# Designing a minibinder against the thioesterase FadM

The target is acyl-CoA thioesterase FadM from Gammaproteobacteria: MARVQLTFPDTTLFQCALPLRISDINYGQHLGHDTLVTLLHEGRCQWLASHSLGEGNIGGTAQVVAELVVNYLGEAFYPEQLTMELAVGEMGRKGVEVFQRLSRQDGQPVAIAKVGIVFFNTAERCAVAVPEAFKALL

The starting design is a 70-residue minibinder: GRYVIEIKRYKNSVVVRLYEVDEDGDDRPPNPLEMYEYFIFDDDTEETIDKIIAKKKSEFEDIVEDYKSN

Predicted structure:
């Protein structure tokens, strides 16, 4: 088994189910690498939507992904639903780490990801401080 | 198995992937282990991008050695 590089934080802030669709599957009938990243993105959007927010407007700022790390831990298969857990790691003045963990319904691990997020004032095209509207989600 | 580090540059990002592959031509697709993506901002220089790539490639090479030891 591959050594896990990422450690998921102790407190889960959000959890949802992400159904696999047949379009998510590669030739081997399992989840493709690029499709997994799209599922992680969907999970983050569902988190924000659960607080009536969207990544394009969080307190007047836009959320932008700067970095993404994924540890692939196991396979998943259509028509499974994956459990996605989300937590927040370190938060700096201008950026935040969001962790996501995907698992099968029986608890078997599929992936752990760390997403480096920054916030932008889109009119001025500059990075800004983490908005209070985001901090309120913690 | 054999380990492959793949680097792909896109217009707005760079992706570094680590795969395990079968040396014997098995029917199975490459087994993904790790992925890193850096999203390129307008003010990033090529030097900054090159340093990020080199650092992550070196980190993945260390991970490969760990896999080979286990």

The site centres on a target strand running from Val65 to Tyr72. The binder's third strand pairs with it through backbone hydrogen bonds, while the binder's helix lies near the target's N-terminus. Salt bridges link binder Arg17 to target Asp34 and binder Asp42 to target Arg125.

However plausible, all structures and binding effects here are computed predictions, not measurements. Each mutant is made from the running best and compared with it, and its replacements carry forward only if it improves on that design.

## The paired strand and its loop

What happens on changing binder Glu37 to Gln and Phe41 to Trp? Glu37 pairs its backbone with target Leu68, and Phe41, in the following loop, rests against target Ala66 and Phe120.

The mutant is predicted to destabilize the complex greatly, and no reliable binding arrangement emerges. The lost charge or the bulkier ring could be responsible, but their effects cannot be separated here.

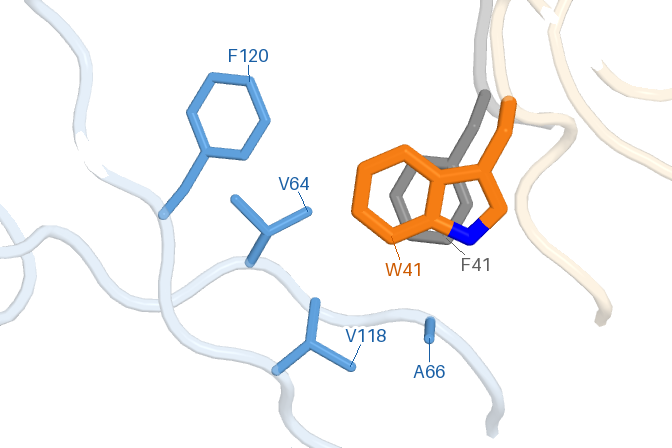
Binder Phe41 to Trp near target Ala66 and Phe120, with the old side chain gray, the new one orange and target residues blue. These views use one predicted model apiece and draw its polar contacts as dashes; the discussion ignores those that don't recur across predictions.

How does the binder strand respond to Glu34 to Ser with Glu37 to Asp? Glu34 hydrogen-bonds to target Asn71, and Glu37 pairs with target Leu68.

Predicted binding is about the same, so the starting design stays. Both contacts survive, and Ser34 also reaches target Val4 and the backbone of Val70. Shorter side chains seem acceptable in this pair, which keeps an acid at position 37.

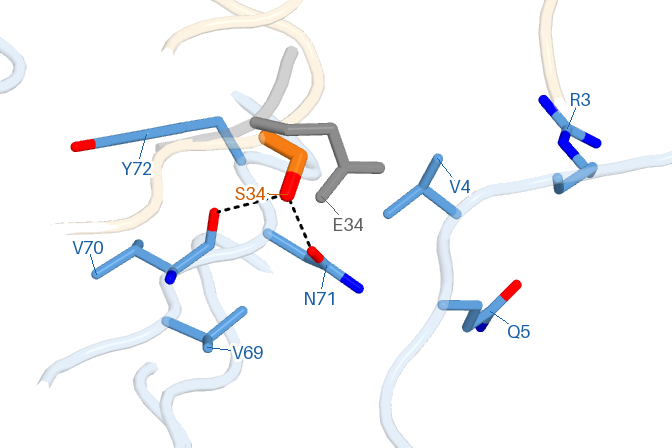
Binder Glu34 to Ser beside target Val4, Val70 and Asn71.

## The helix, tail and strand

What follows from Ile63 to Val in the binder helix, together with Asn70 to Tyr at its tail? Ile63 has no lasting target contact, and Asn70 only grazes target Arg3.

These replacements are predicted to strengthen binding, and the mutant becomes the running best. Val63 settles against target Val4, Tyr70 brushes target Met1, and binder Glu34 gains contact with target Val69. A better fit near the target's N-terminus may explain this, though neither replacement can be credited alone.

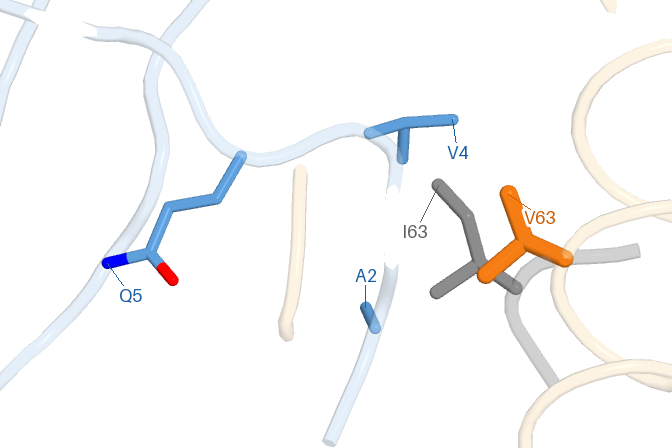
Binder Ile63 to Val with target Ala2, Val4 and Gln5.

Binder Glu37 meets target Leu68 through its backbone. What does Glu37 to Arg do?

It is predicted to weaken binding severely, leaving no dependable placement for the binder. The side chain therefore matters despite the backbone-only contact. Since Asp is tolerated, negative charge may be favored here, although the contacts reveal no partner for it.

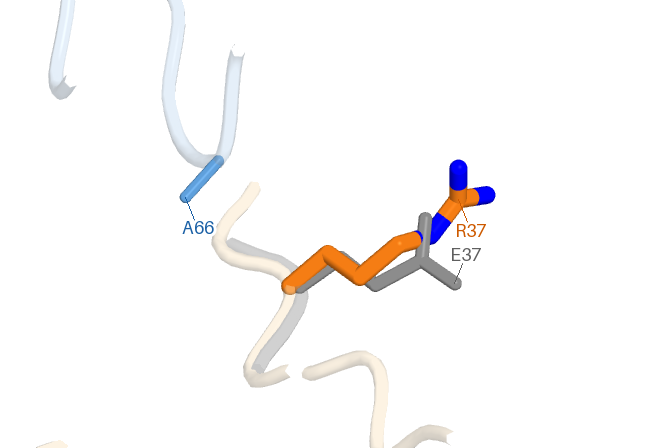
Binder Glu37 to Arg near target Ala66, with the old binder overlaid on the new pose.

What about binder Phe41 to Glu with Tyr70 to Gln? In the running best, Phe41 covers target Val64, Ala66 and Phe120, while Tyr70 skims target Met1.

The pair is predicted to destabilize the complex. Glu41 makes no persistent contact, and Gln70 just reaches target Arg3. Trading a ring for a charge beside a hydrophobic patch is the likelier cause, though that replacement is not tested alone.

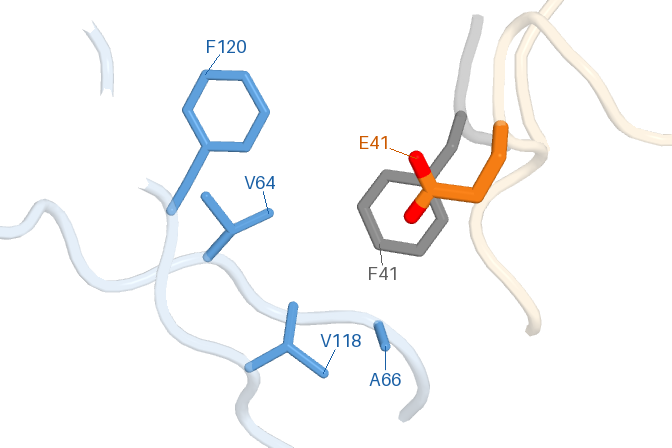
Binder Phe41 to Glu beside target Val64, Ala66 and Phe120.

Binder Tyr70 has only that glancing contact with target Met1. How does Tyr70 to Asp fare?

Predicted stability hardly moves. Asp70 has no regular partner, and a salt bridge between binder Asp66 and target Arg3 appears without a clear net benefit. The chain end probably contributes little.

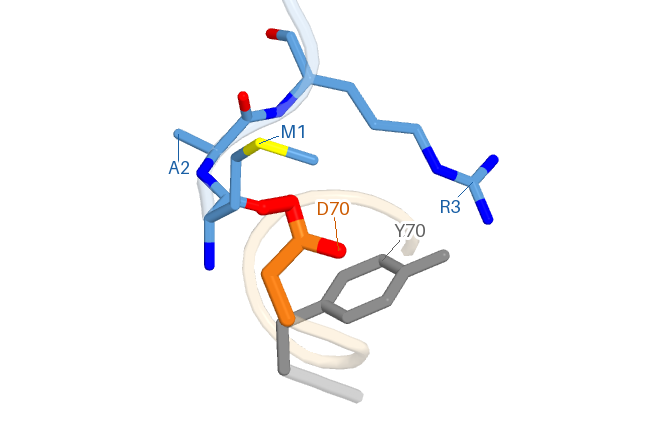
Binder Tyr70 to Asp near target Met1, Ala2 and Arg3.

And binder Tyr70 to Phe, which removes the hydroxyl from the ring near target Met1?

This too is predicted to leave binding much as it is, so Tyr70 stays. Phe70 forms no lasting contact. Tolerance of both an acid and a hydrophobic ring suggests a largely exposed position.

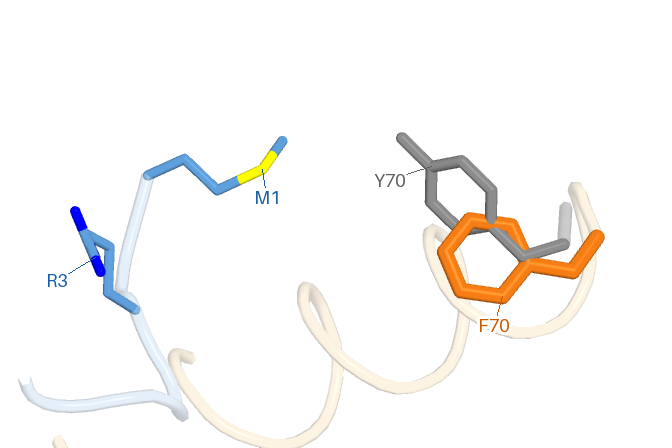
Binder Tyr70 to Phe with target Met1 and Arg3.

## Side chains along the sheet

What comes of binder Pro32 to Thr with Glu37 to His? Pro32 lies against target His33 and Tyr72, and Glu37 pairs with target Leu68.

The mutant is predicted to weaken binding greatly. Thr32 keeps target Tyr72 but loses His33, while His37 preserves the backbone pairing. Reduced packing may contribute, and the result also fits a preference for an acid at position 37.

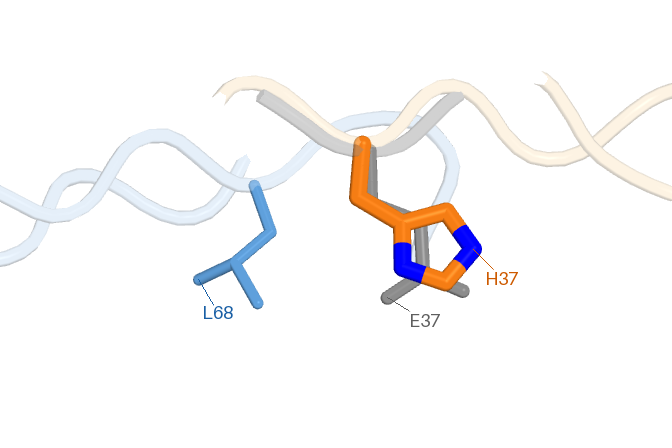
Binder Glu37 to His beside target Leu68.

Binder Met35 nestles among target Leu68, Val70 and Tyr72, and binder Phe39 covers target Val65 and Ala66. What is the effect of Met35 to Phe with Phe39 to Val?

Together they are predicted to destabilize the complex sharply. Phe35 keeps the same partners, but Val39 loses target Val65, and binder Glu34 loses target Val69. Both replaced residues retain their backbone bonds, which suggests a side-chain problem: a ring too rigid at 35, too little reach at 39, or both.

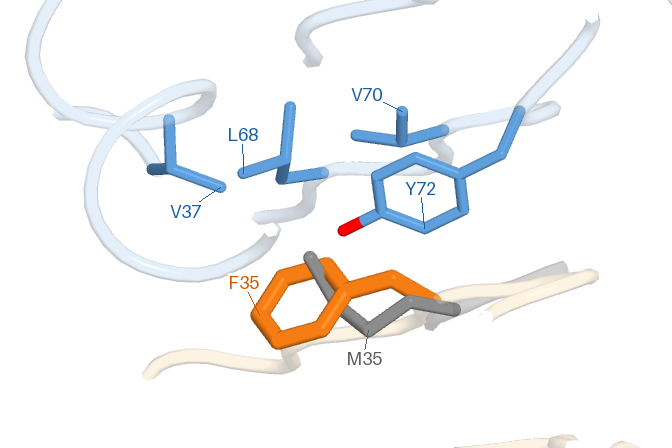
Binder Met35 to Phe among target Val37, Leu68, Val70 and Tyr72.

How do binder Tyr36 to Phe and Glu37 to Tyr behave together? Tyr36 hydrogen-bonds to target Glu67 and lies across it and Val69, while Glu37 pairs with target Leu68.

They are predicted to weaken binding drastically, and the binder's position becomes uncertain. The mutant removes both the hydroxyl at 36 and the acid at 37, and either loss could matter.

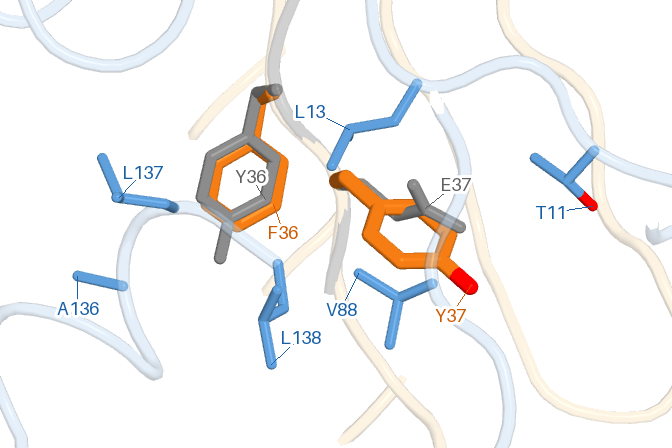
Binder Glu37 to Tyr and Tyr36 to Phe, with the old binder overlaid on the new pose near target Thr11, Leu13, Val88 and Leu137.

What if binder Arg17 to Trp accompanies Phe39 to Ile? Arg17, on the second strand, touches target His33 and forms a salt bridge with target Asp34. Phe39 covers target Val65 and Ala66.

This combination is predicted to destabilize the complex. Trp17 leans on target Tyr72 instead, Ile39 loses target Val65, and binder Val63 slips off target Val4. The missing salt bridge and the reduced packing are both plausible causes.

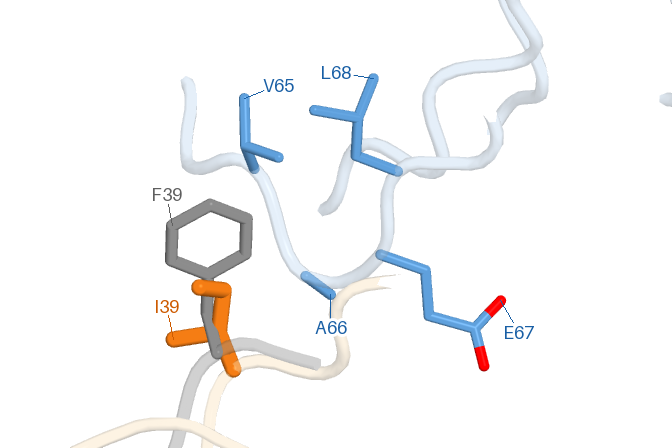
Binder Phe39 to Ile along target Val65, Ala66, Glu67 and Leu68.

## Across the helix and sheet

Binder Asp66, in the helix, sits just within reach of target Arg3. What does Asp66 to Glu change?

Predicted binding is essentially unaltered. Glu66 makes the same marginal contact, so the extra methylene apparently gives the acid no better access to the arginine.

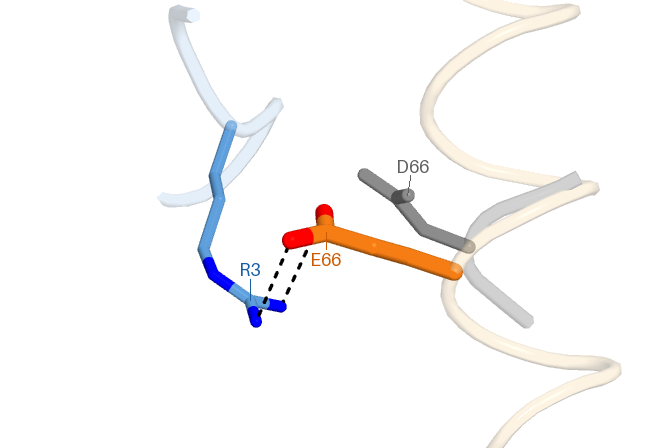
Binder Asp66 to Glu near target Arg3.

How does binder Met35 to Ile fare, where the methionine contacts target Leu68, Val70 and Tyr72?

The replacement is predicted to weaken binding. Ile35 keeps its backbone bond and touches target His33 and Tyr72, but no longer packs against Leu68 or Val70. Target His33 also loses binder Pro32 and gains a hydrogen bond from binder Glu37. Methionine's flexible, unbranched chain probably fits this surface better than a branched one, and perhaps better than the earlier ring.

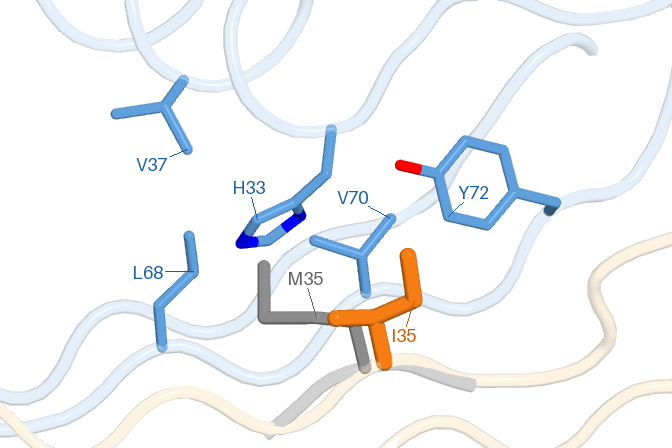
Binder Met35 to Ile among target His33, Leu68, Val70 and Tyr72.

What results from binder Asp42 to Glu with Tyr67 to Phe? Asp42, in the loop, forms a salt bridge with target Arg125, while Tyr67, in the helix, has no consistent target contact.

The complex is predicted to be about as stable as before. Neither new residue holds a contact, so this salt bridge seems dispensable, perhaps because water competes for its charges.

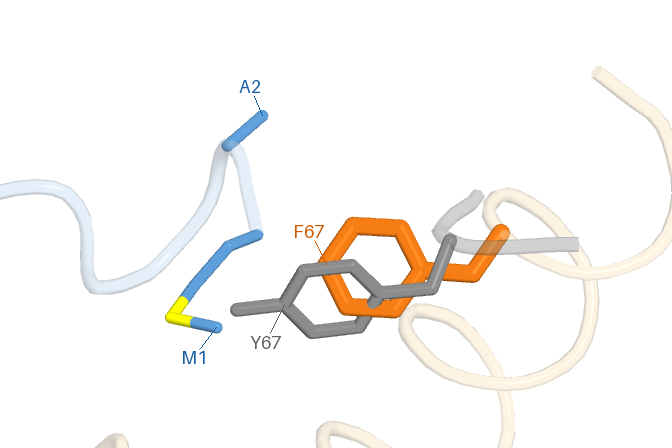
Binder Tyr67 to Phe near target Met1 and Ala2.

Binder Tyr36 rests on target Glu67 and Val69 and hydrogen-bonds to the former. What happens with Tyr36 to Gln?

This single replacement is predicted to destabilize the complex severely, with no trustworthy docking arrangement. Glutamine can still form hydrogen bonds, so the ring's broad surface, or its precise placement of the hydroxyl, is probably what is missed.

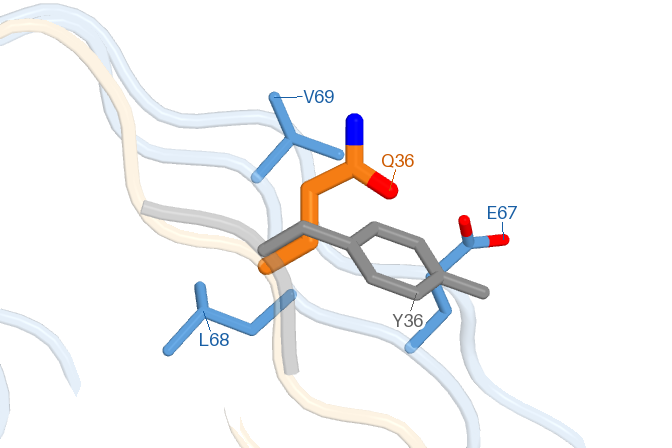
Binder Tyr36 to Gln beside target Glu67, Leu68 and Val69.

## Around the target's N-terminus and strand

Binder Val63 sits against target Val4. What follows from Val63 to Asn?

Little changes in predicted binding, and Val63 stays. Asn63 only grazes target Gln5. Binder Glu34 and Tyr38 lose contacts with the target strand, while binder Pro29 gains target Tyr27. A hydrophobic residue at 63 thus seems unnecessary, leaving the earlier gain from Val63 and Tyr70 without a clear explanation.

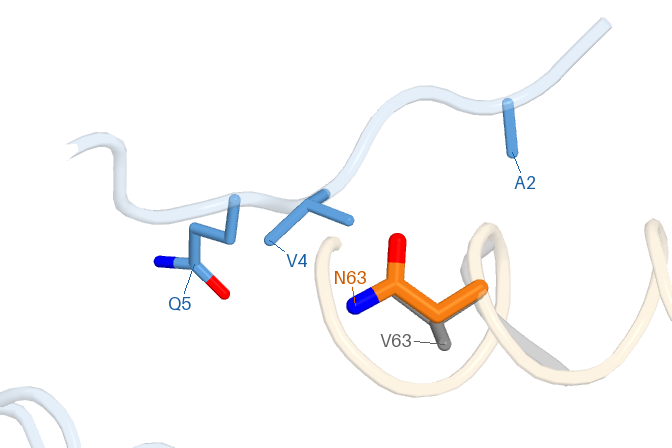
Binder Val63 to Asn with target Ala2, Val4 and Gln5.

What about binder Glu34 to Pro with Glu37 to Gln? Glu34 touches target Val69 and hydrogen-bonds to target Asn71, and Glu37 pairs with target Leu68.

The mutant is predicted to weaken binding greatly, and the binder cannot be placed with confidence. Proline may distort the strand, but it cannot take sole blame, since every mutant lacking an acid at 37 fares very poorly.

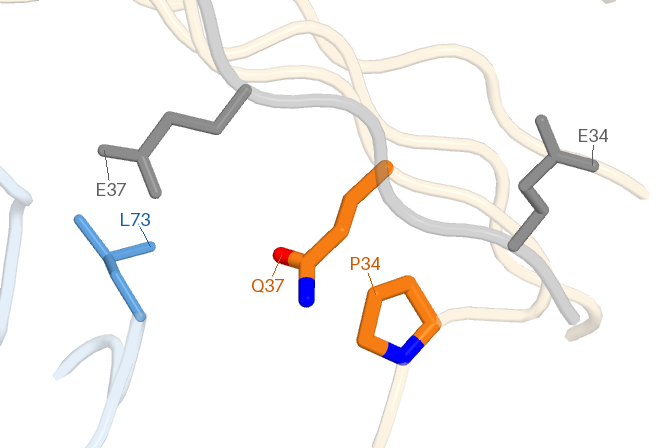
Binder Glu34 to Pro and Glu37 to Gln, with the old binder overlaid on the new pose near target Leu73.

With binder Glu34 again beside target Val69 and Asn71, what does Glu34 to Trp do?

It is predicted to stabilize the complex, and the mutant becomes the running best. Trp34 spans target Gln5, Leu6, Val69 and Asn71. Binder Tyr67 now touches target Val4 and bonds to its backbone, and the backbone of binder Leu33 bonds to target Asn71. The broad indole probably bridges the target's N-terminal segment and strand more fully than Glu or Ser can.

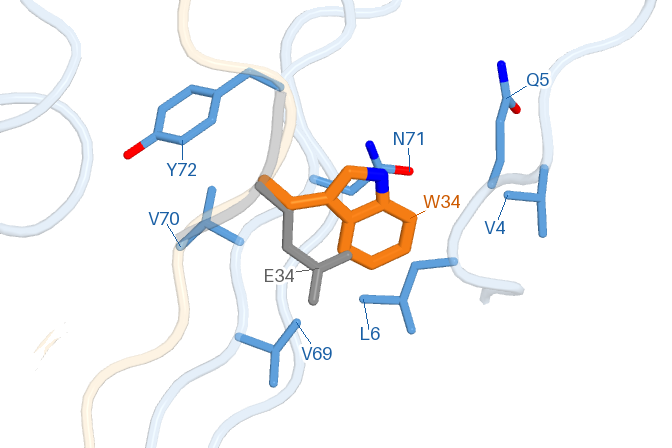
Binder Glu34 to Trp among target Gln5, Leu6, Val69 and Asn71.

## The whole interface

The overall best design carries Glu34 to Trp, Ile63 to Val and Asn70 to Tyr, and is predicted to bind far more strongly than the start, with a confidently modelled interface: GRYVIEIKRYKNSVVVRLYEVDEDGDDRPPNPLWMYEYFIFDDDTEETIDKIIAKKKSEFEDVVEDYKSY

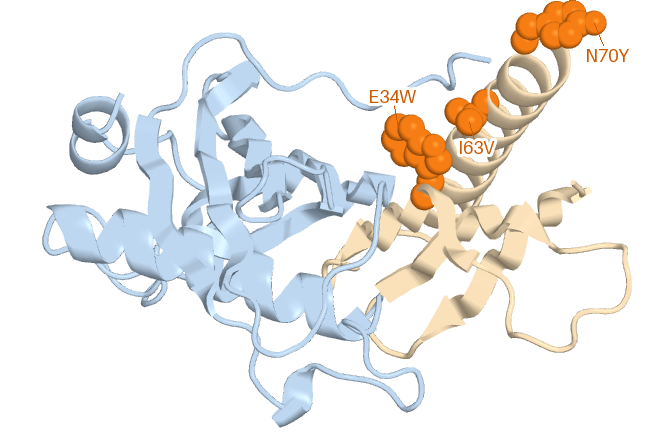
The final complex, with the target pale blue, the binder pale orange and side chains that differ from the start as orange spheres.

The predictions favor a binder strand paired with target Ala66, Leu68, Val70 and Tyr72. Its preferred side chains are a broad Trp34 reaching the target's N-terminal segment, a flexible hydrophobic Met35, Tyr36 over target Glu67 and Val69, and an acid at 37. Evidence from paired replacements also supports keeping binder Pro32, the Arg17 salt bridge, and the rings of Phe39 and Phe41 on the target's hydrophobic surface.

Binder positions 42, 63, 66, 67 and 70 appear more forgiving. The predictions argue against Ile at 35, Gln at 36 and Arg at 37 and, less certainly, against Pro at 34, neutral residues at 37, smaller branched side chains at 39 and an acid at 41.